Designing an antibody Fv against a Nocardiopsaceae anti-sigma regulatory factor

The site on this anti-sigma regulatory factor (a Ser/Thr protein kinase) posed a problem of mixed chemistry. Across its strands and loops, glutamates and arginines lay among nonpolar side chains, so a binder had to cover greasy patches while accommodating charges of both signs. All structures and outcomes here came from prediction rather than measurement, and real binding may differ.

Target sequence: MPAAPSPSAFSPVRWEPRIYPGSLDQASRVRTDVRRDLAAFPDSVAADVALAASELFANAVEYTASSGENGEAVRALRLSAPDRLRLEVTDGGFTEARPAIPALTGTDWFTAERHRGLLMVSAIALDWGYFPVYEHPSLNLGLVVWAEFGLDPAQVPSGLDRFIHTR

Starting Fv: VH: EVQLVESGGGLVQPGRSLRLSCTTSGFEFSLYYMSWFRQAPGKGLEWVGFISTKKRGGTAEYAAFVKGRFTISRDDSRSIAYLQMTSLKPEDTAVYYCSRINPYYYRLPYWGQGTLVTVSS VL: DILMTQTPLSLSVTPGQPASISCKSSQSIVDYDNFPLLYWYLQKPGQSPQLLIYEASNLASGVPERFSGSGSGTDFTLKIRRVEAEDVGVYYCMQSLGGRYTFGQGTKVEIK

Predicted complex (target, then binder):
Amino acid sequence: MPAAPSPSAFSPVRWEPRIYPGSLDQASRVRTDVRRDLAAFPDSVAADVALAASELFANAVEYTASSGENGEAVRALRLSAPDRLRLEVTDGGFTEARPAIPALTGTDWFTAERHRGLLMVSAIALDWGYFPVYEHPSLNLGLVVWAEFGLDPAQVPSGLDRFIHTR
Amino acid sequence: EVQLVESGGGLVQPGRSLRLSCTTSGFEFSLYYMSWFRQAPGKGLEWVGFISTKKRGGTAEYAAFVKGRFTISRDDSRSIAYLQMTSLKPEDTAVYYCSRINPYYYRLPYWGQGTLVTVSS
Amino acid sequence: DILMTQTPLSLSVTPGQPASISCKSSQSIVDYDNFPLLYWYLQKPGQSPQLLIYEASNLASGVPERFSGSGSGTDFTLKIRRVEAEDVGVYYCMQSLGGRYTFGQGTKVEIK
């Protein structure tokens, strides 16, 4: 779980998590929404985050329970530090049972396609990782895959609310 | 834009039933929990209950005062949530509001105009 | 359900003086991200409730800086540094844990 923000001059900014149906036809919508949410940020940063979001979303849809009829994936964005944007995509890692959390790097007999998306993300992000999310110990909300992107603090829009609602 | 419009309120006698509707647009209804709140005249706000998404079982949870008298349901094909109220009492007189809930971030619900339910003989 | 207890229930304040309202929850109200799920709002006479503070200490957009919120765990406080005439109304705390919202009884703030 992320730590509470520092009491310093900087307060983290969070966008309302966006929920998407778990189908690949939503990938372009994911990119468009990142572009919209980051419209006031540098275009290169917005483009990198949008690309990473669509890749992590596609992975969630293709390789987890997110692609089921009632499947979904969730995209979260935060300005976690003056020089850092954090993207998170929560997949539906499991459907109805509380299963073991798999290692993200597993490559058994599954295709290499999931690794290619993560390799692309690792090439454009400063860092990435994963962790499970629970509403409480018996309710797994999914596996979060996150990526962080650097930006010049001087280019961060001024006057941002600490929480930004979806339209 | 996100819109939620409550309807179905009116004057009803104690012991009778009434169904409220919450008609929504501007968002993917099937992905959100739906919640009902109320405010009696001159009183504070009260949460009535919510209904989860079909992915989460489509189950409802209620505030303790409901005691089985109200039922929340949803029709995802029409993007409508319902509050079925039975065994109405004068203390159920209130403006009723619906709201959507993002299951990944709980916060203050959107407020519409609400619909007034008056329970009086 | 989580009980939310506000004190005082009524507050009469001279303009320009500070005001403080306490809200206590019957149990911890922290989400899985470790953020307090505690909100303050004001219902002015004849108006719908408006959000003042979210997650215990964050000012909502457009809310004057004379308002502040603090607290953690089960004990939370709303403060108005210098009360103005437009601050009259009923203040409520609310918690949202698990989507099972509960509200404090309200604190009526009046100018004397």
């Amino acid at each position: 779980m992320p730590a509470a923000p520092s009491p310093s001059a900087f307060s983290p900014v969070r966008w309302e998590p966006r929920i998407y149906p778990g189908s690949l036809d939503q990938a372009s919508r994911v990119r468009t929404d990142v572009r919209r949410d980051l419209a006031a940020f540098p275009d290169s940063v917005a483009a990198d985050v949008a690309l990473a979001a669509s890749e992590l979303f596609a992975n969630a849809v293709e390789y987890t329970a997110s692609s089921g009829e009632n499947g979904e994936a969730v995209r979260a964005l935060r300005l976690s530090a003056p020089d850092r944007l954090r993207l998170e995509v929560t997949d539906g890692g499991f459907t109805e049972a509380r299963p073991a959390i798999p290692a993200l790097t597993g490559t058994d007999w599954f295709t290499a396609e999931r690794h290619r998306g993560l390799l692309m993300v690792s090439a454009i992000a400063l860092d990435w990782g994963y962790f499970p999310v629970y509403e409480h110990p018996s309710l797994n909300l999914g596996l979060v895959v996150w990526a962080e992107f650097g930006l010049d603090p001087a280019q961060v829009p001024s006057g941002l609310d600490r929480f930004i609602h979806t339209r | 834009e996100v819109q939620l419009v409550e309807s179905g309120g009116g004057l009803v006698q104690p012991g009778r039933s009434l169904r409220l509707s919450c008609t929504t647009s501007g968002f993917e209804f099937s992905l959100y929990y739906m919640s009902w709140f109320r405010q009696a005249p001159g009183k504070g706000l009260e949460w009535v209950g919510f209904i989860s998404t079909k992915k989460r079982g489509g189950t409802a949870e209620y505030a303790a005062f409901v005691k089985g008298r109200f039922t929340i349901s949803r029709d995802d094909s029409r993007s409508i949530a319902y509050l079925q109220m039975t065994s109405l009492k004068p203390e159920d007189t209130a403006v009723y509001y619906c709201s959507r809930i993002n299951p990944y971030y709980y916060r203050l619900p959107y407020w519409g105009q609400g619909t007034l339910v008056t329970v009086s003989s | 359900d989580i009980l939310m207890t506000q004190t005082p229930l009524s507050l009469s304040v001279t303009p320009g003086q500070p005001a403080s309202i306490s809200c206590k929850s019957s149990q911890s109200i922290v989400d899985y991200d470790n953020f307090p799920l505690l909100y303050w709002y004001l219902q002015k006479p004849g108006q719908s409730p408006q959000l003042l503070i979210y997650e215990a200490s964050n000012l909502a957009s457009g809310v004057p800086e004379r308002f502040s919120g603090s607290g953690s765990g089960t004990d939370f406080t709303l403060k108005i540094r210098r009360v103005e005439a437009e601050d009259v109304g009923v203040y409520y705390c609310m918690q949202s844990l698990g989507g099972r919202y509960t509200f404090g009884q309200g604190t009526k703030v009046e100018i004397k």

Residues were numbered sequentially along each chain, not by an antibody scheme. At the outset, heavy-chain CDR-H3 lay against the target around E16, P17 and I19, while the light chain met target R14, R162 and F163. Each design was made from the running best, initially this Fv, and compared with it.

1. Heavy-chain L31→E was paired with light-chain Y32→H. The leucine had rested against target I19, Y20 and P21, while the tyrosine had no stable contact. Predicted binding deteriorated sharply, and the starting Fv remained the running best. No reliable placement emerged for the complex, so no new contacts could be read. A charge beside that nonpolar patch may have been costly, but either substitution could have been responsible.

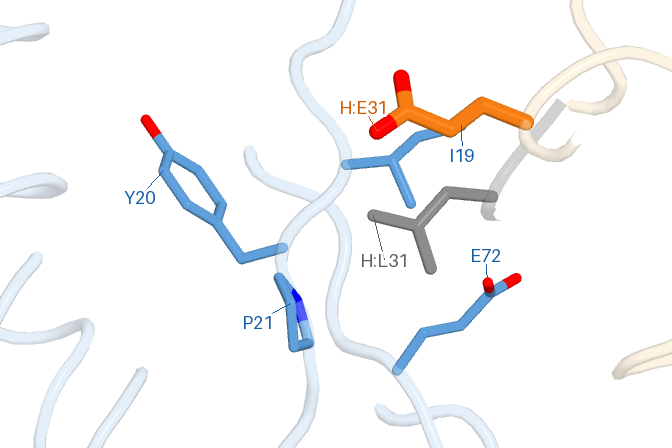
Heavy-chain L31→E near target I19, Y20, P21 and E72, with the old side chain gray, the new one orange and target residues blue. Throughout, dashed lines are the polar contacts of just the one model drawn; the text goes by what most predictions agree on, which may be fewer bonds.

2. Heavy-chain Y105→D and R107→I altered CDR-H3. The tyrosine had touched target P17 and F163, and the arginine had touched F163 and hydrogen-bonded to H165. The change was predicted to help binding, and both substitutions were carried forward. The Fv shifted: D105 formed a salt bridge with target R14, despite the like charge of E16 nearby, and I107 lay against F163. Heavy-chain P109 and Y110 took up contact with target H165. Either substitution, or the repositioning, could have supplied the gain.

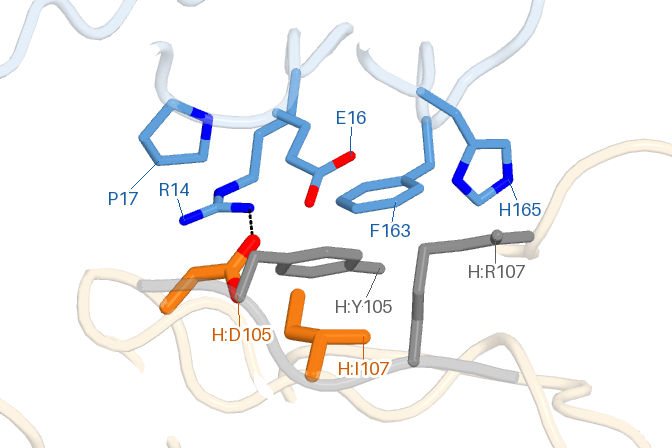
Heavy-chain Y105→D and R107→I with target R14, E16, P17, F163 and H165.

3. Heavy-chain Y33→E replaced a tyrosine that only grazed target L139. With this substitution, modelled binding appeared unaffected, and the running best stood. The glutamate found no lasting partner, and light-chain F35 and E55 lost contact with target R78. The tyrosine probably contributed little in this background.

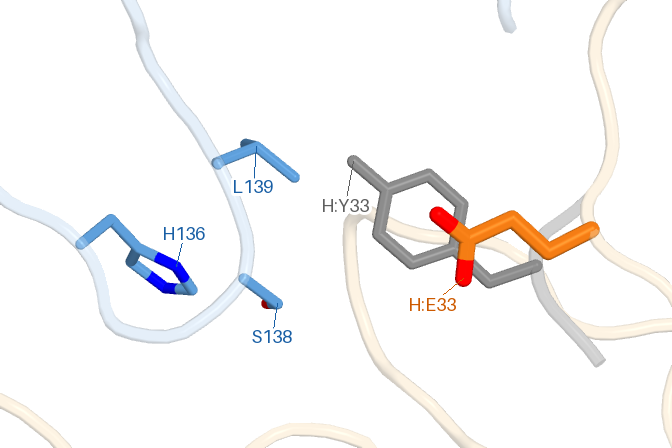
Heavy-chain Y33→E with target H136, S138 and L139.

4. Light-chain D33→Q replaced a CDR-L1 aspartate that sat close to the like charge of target E88. Predicted binding improved, and this design became the running best. The glutamine hydrogen-bonded to E88 and leaned against target F131. An amide can donate a hydrogen bond to a carboxylate, so the substitution probably turned a repulsion into an attraction.

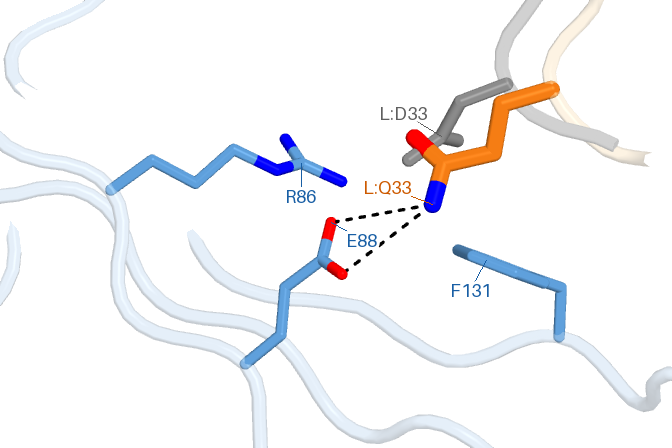
Light-chain D33→Q with target R86, E88 and F131.

5. Heavy-chain D105→W came with heavy-chain Y106→F. The aspartate had touched target P17 and paired with R14, while the tyrosine had no consistent contact. In this variant the computed interaction was preserved, and neither substitution was kept. The Fv shifted, with the tryptophan spreading over target R14, W15, E16, P17 and F163 and the phenylalanine brushing S138. Broader packing may have offset the lost salt bridge.

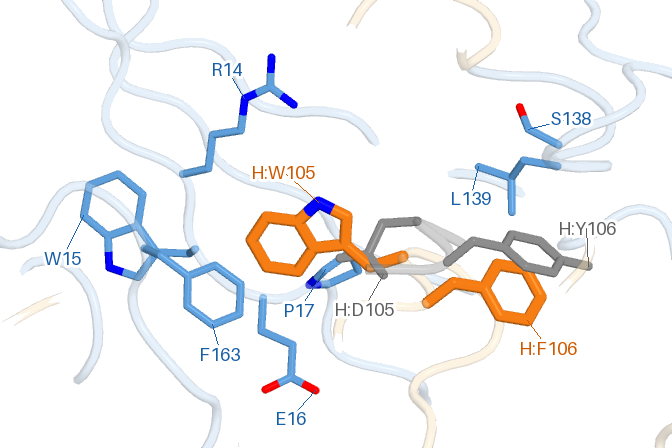
Heavy-chain D105→W and Y106→F with target R14, W15, E16, P17, S138, L139 and F163.

6. Heavy-chain S52→R lengthened a CDR-H2 residue that had made no regular contact with the target. Predicted binding improved over the running best, and the arginine was retained. It formed a salt bridge with target E135 and lay along L139. Heavy-chain Y33 also gained a hydrogen bond to E135, and heavy-chain R56 reached target L141. Arginine likely suited the spot because it offered reach, a nonpolar stem and a positive tip.

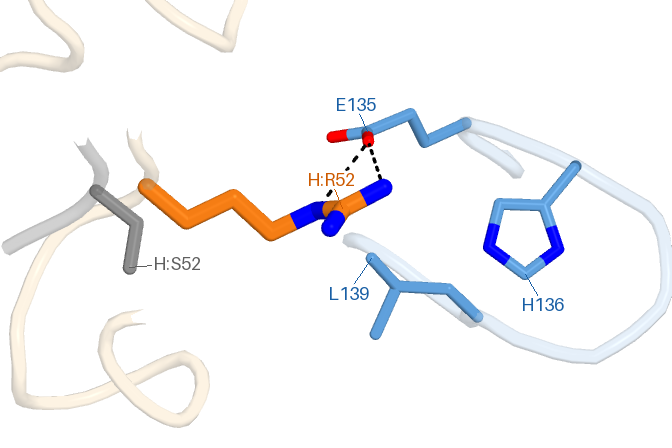
Heavy-chain S52→R with target E135, H136 and L139.

7. Heavy-chain Y104→K replaced a CDR-H3 tyrosine that nestled among target P17, I19, E72, V74 and T90 and hydrogen-bonded to E72. The change was predicted to hurt binding and was dropped. As the Fv shifted, the lysine stayed against P17 and V74, paired with target E88 and hydrogen-bonded to T90, but left I19 and E72. The new polar bonds apparently could not replace the ring and its hydroxyl.

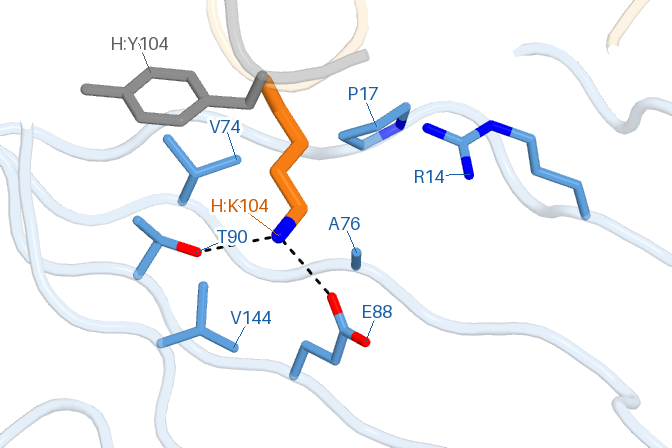
Heavy-chain Y104→K with target R14, P17, V74, A76, E88, T90 and V144.

8. Heavy-chain G26→E was combined with light-chain A60→F. The glycine had skimmed target R167, and the alanine's backbone had hydrogen-bonded to target R162. With both in place, modelled binding appeared enhanced, and the pair entered the running best. The phenylalanine kept the backbone bond and added contact with target F163, while the glutamate had no steady partner. Aromatic packing was the more visible explanation, although neither substitution was tested alone.

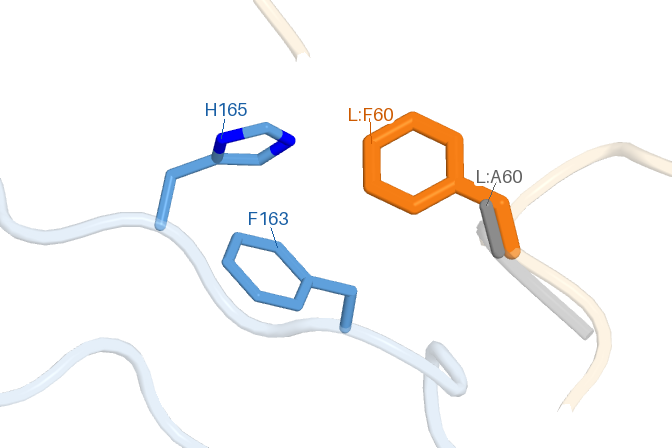
Light-chain A60→F with target F163 and H165.

9. Heavy-chain Y33→R and Y106→N replaced tyrosines that by now both touched and hydrogen-bonded to target E135. Predicted binding deteriorated, so the tyrosines stayed. R33 formed a salt bridge with E135, but N106 merely brushed target R14, and heavy-chain R52 lost contact with target L139. Another charge pair may have been a poor exchange for rings enclosing the glutamate, though the cost could not be assigned to either position.

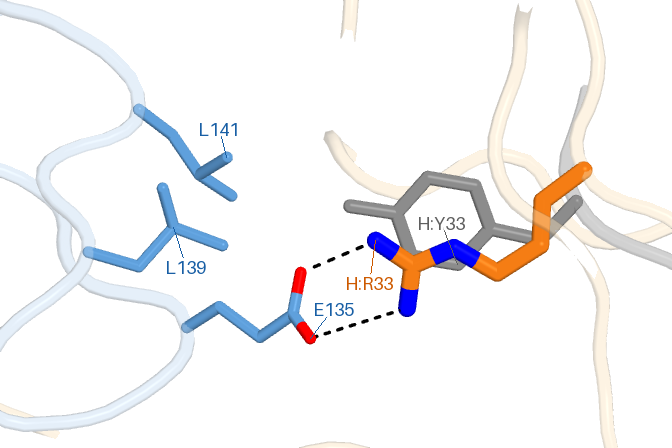
Heavy-chain Y33→R with target E135, L139 and L141.

10. Heavy-chain Y104→D put a short acid in place of the ring that touched target P17, I19 and V74 and hydrogen-bonded to E72. In this variant the computed interaction was greatly weakened, and the running best was unchanged. The aspartate paired with target R14 and still met P17 and V74, but lost I19 and E72. Heavy-chain R56 also let go of target L141. A small, strongly hydrated group was probably ill suited to this largely nonpolar patch.

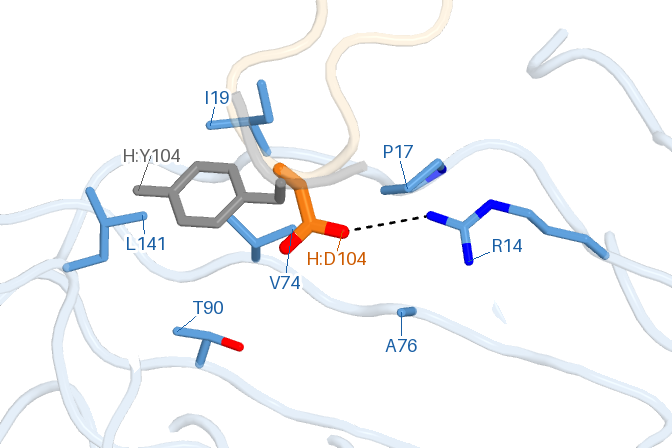
Heavy-chain Y104→D with target R14, P17, I19, V74, A76, T90 and L141.

11. Heavy-chain L31→I swapped isomers at a position whose only remaining contact was target I19. Predicted binding held steady versus the running best, which kept its leucine. The isoleucine also touched I19, although heavy-chain Y32 no longer did. The exact branching of this side chain seemed unimportant.

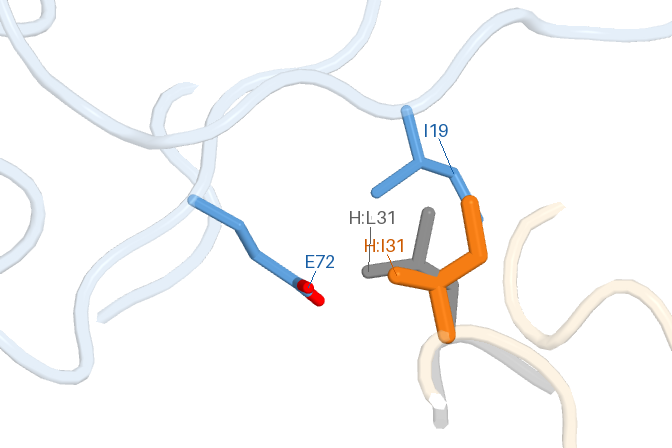
Heavy-chain L31→I with target I19 and E72.

12. Heavy-chain L31→A trimmed the same leucine, resting on target I19, to a methyl group. The change was predicted to be neutral for binding and was not adopted. Alanine still reached I19, suggesting that the outer part of the leucine had added little.

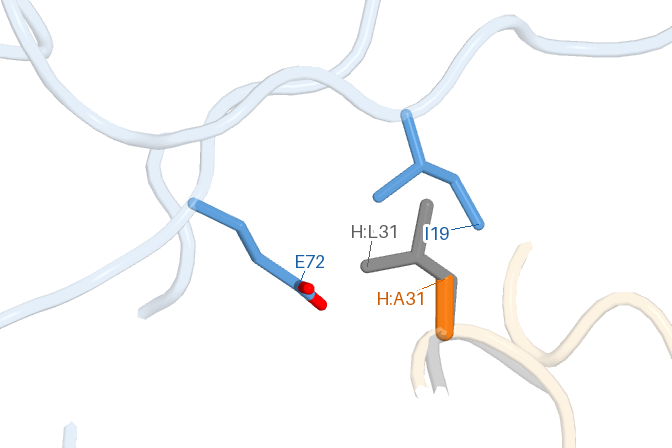
Heavy-chain L31→A with target I19 and E72.

13. Heavy-chain Y104→R offered a flat, positive group in place of the tyrosine spanning target P17, I19, E72 and V74. With this substitution, modelled binding appeared diminished, and the tyrosine stayed. Like lysine, arginine touched P17 and V74 and bonded to target E88 and T90, but it also approached the like charge of target R14. The loss of I19 and E72, shared with lysine and aspartate, seemed the likeliest common cause.

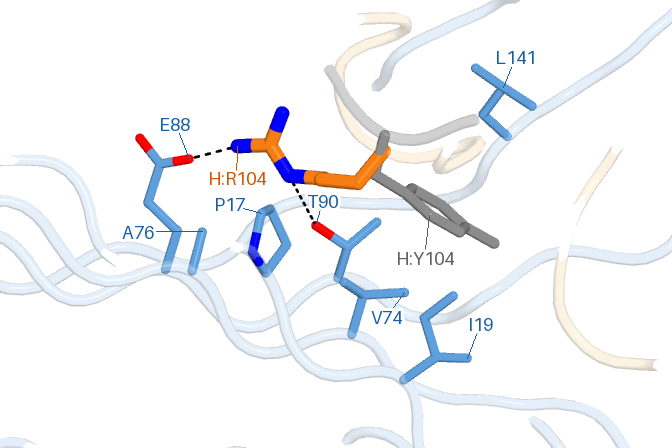
Heavy-chain Y104→R with target P17, I19, V74, A76, E88, T90 and L141.

14. Light-chain E55→D shortened a CDR-L2 glutamate that formed salt bridges with target R14 and R78. Predicted binding remained comparable, and the running best kept the glutamate. The aspartate maintained neither bridge, so the contacts did not explain the outcome. Such pairs may yield little net benefit when water competes for the charges.

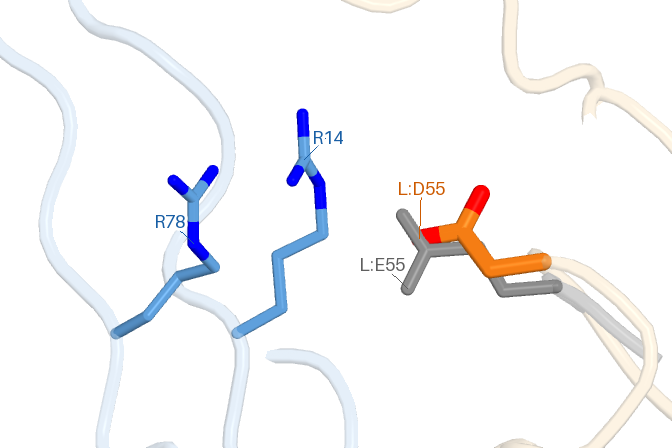
Light-chain E55→D with target R14 and R78.

15. Heavy-chain N102→I and Y104→L made CDR-H3 less polar. The asparagine had hydrogen-bonded to target E16 and the backbone of P17, and the tyrosine had touched P17, I19 and V74 while bonding to E72. In this variant the computed interaction was weakened, and both substitutions were discarded. I102 lay against target E16, P17 and I19, and L104 against V74, T90, V133 and L141. Nonpolar contact apparently did not repay the lost hydrogen bonds, though each position's share was unknown.

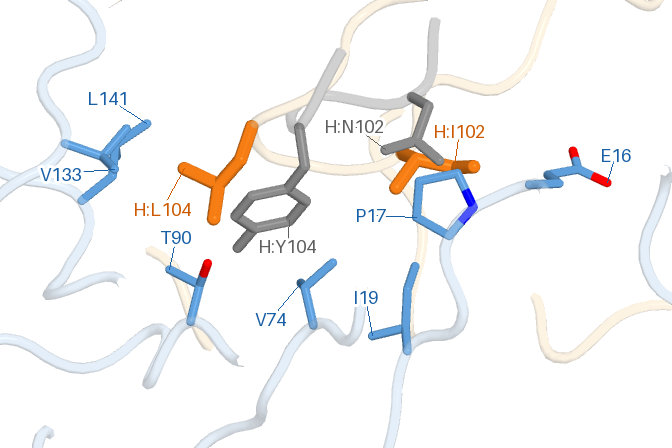
Heavy-chain N102→I and Y104→L with target E16, P17, I19, V74, T90, V133 and L141.

16. Heavy-chain L31→M accompanied heavy-chain Y104→T. The leucine had touched target I19, and the tyrosine P17, I19, E72 and V74. Predicted binding fell far below that of the running best, and neither was kept. Methionine reached target I19 and P21, but threonine retained only V74. The other results at these positions pointed to loss of the tyrosine as the likelier cause, without excluding the methionine.

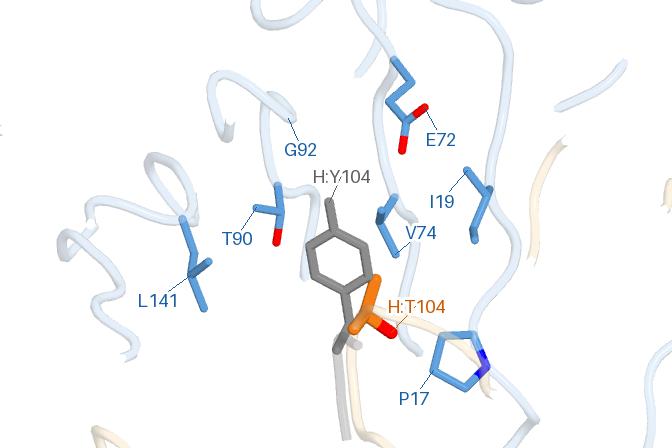
Heavy-chain Y104→T with target P17, I19, E72, V74, T90, G92 and L141.

Design 8 was the best overall, with a confidently modelled interface and predicted binding far better than at the start. It carried heavy-chain G26→E, S52→R, Y105→D and R107→I, and light-chain D33→Q and A60→F.

Final Fv: VH: EVQLVESGGGLVQPGRSLRLSCTTSEFEFSLYYMSWFRQAPGKGLEWVGFIRTKKRGGTAEYAAFVKGRFTISRDDSRSIAYLQMTSLKPEDTAVYYCSRINPYDYILPYWGQGTLVTVSS VL: DILMTQTPLSLSVTPGQPASISCKSSQSIVDYQNFPLLYWYLQKPGQSPQLLIYEASNLFSGVPERFSGSGSGTDFTLKIRRVEAEDVGVYYCMQSLGGRYTFGQGTKVEIK

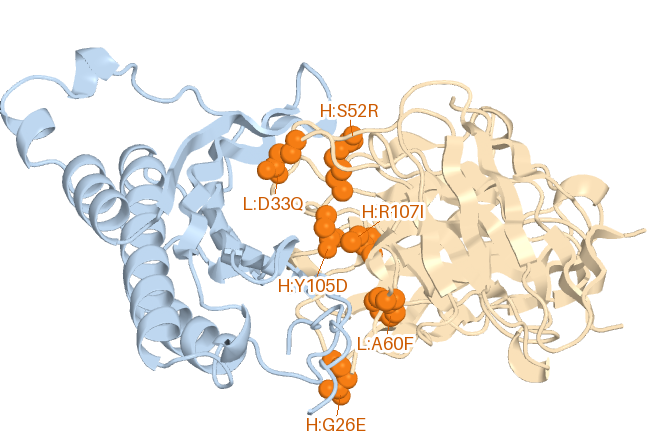
The final complex, with the target pale blue, the binder pale orange and side chains that differ from the start as orange spheres.

The predictions favored, above all, a tyrosine at heavy-chain 104, covering target P17, I19 and V74 and hydrogen-bonding to E72. They also favored arginine at heavy-chain 52 opposite target E135, and a neutral amide at light-chain 33 beside target E88.

Support from paired substitutions was less direct. It pointed to heavy-chain Y33 and Y106 around target E135, heavy-chain N102 bonding to target E16 and P17, and nonpolar side chains at heavy-chain 107 and light-chain 60 against target F163. Heavy-chain 105 accepted aspartate or tryptophan, while heavy-chain 31 tolerated isoleucine or alanine and light-chain 55 a shorter acid.

The predictions argued against an acid at light-chain 33, and against charged or smaller residues at heavy-chain 104, where even a new salt bridge never made up for the missing tyrosine.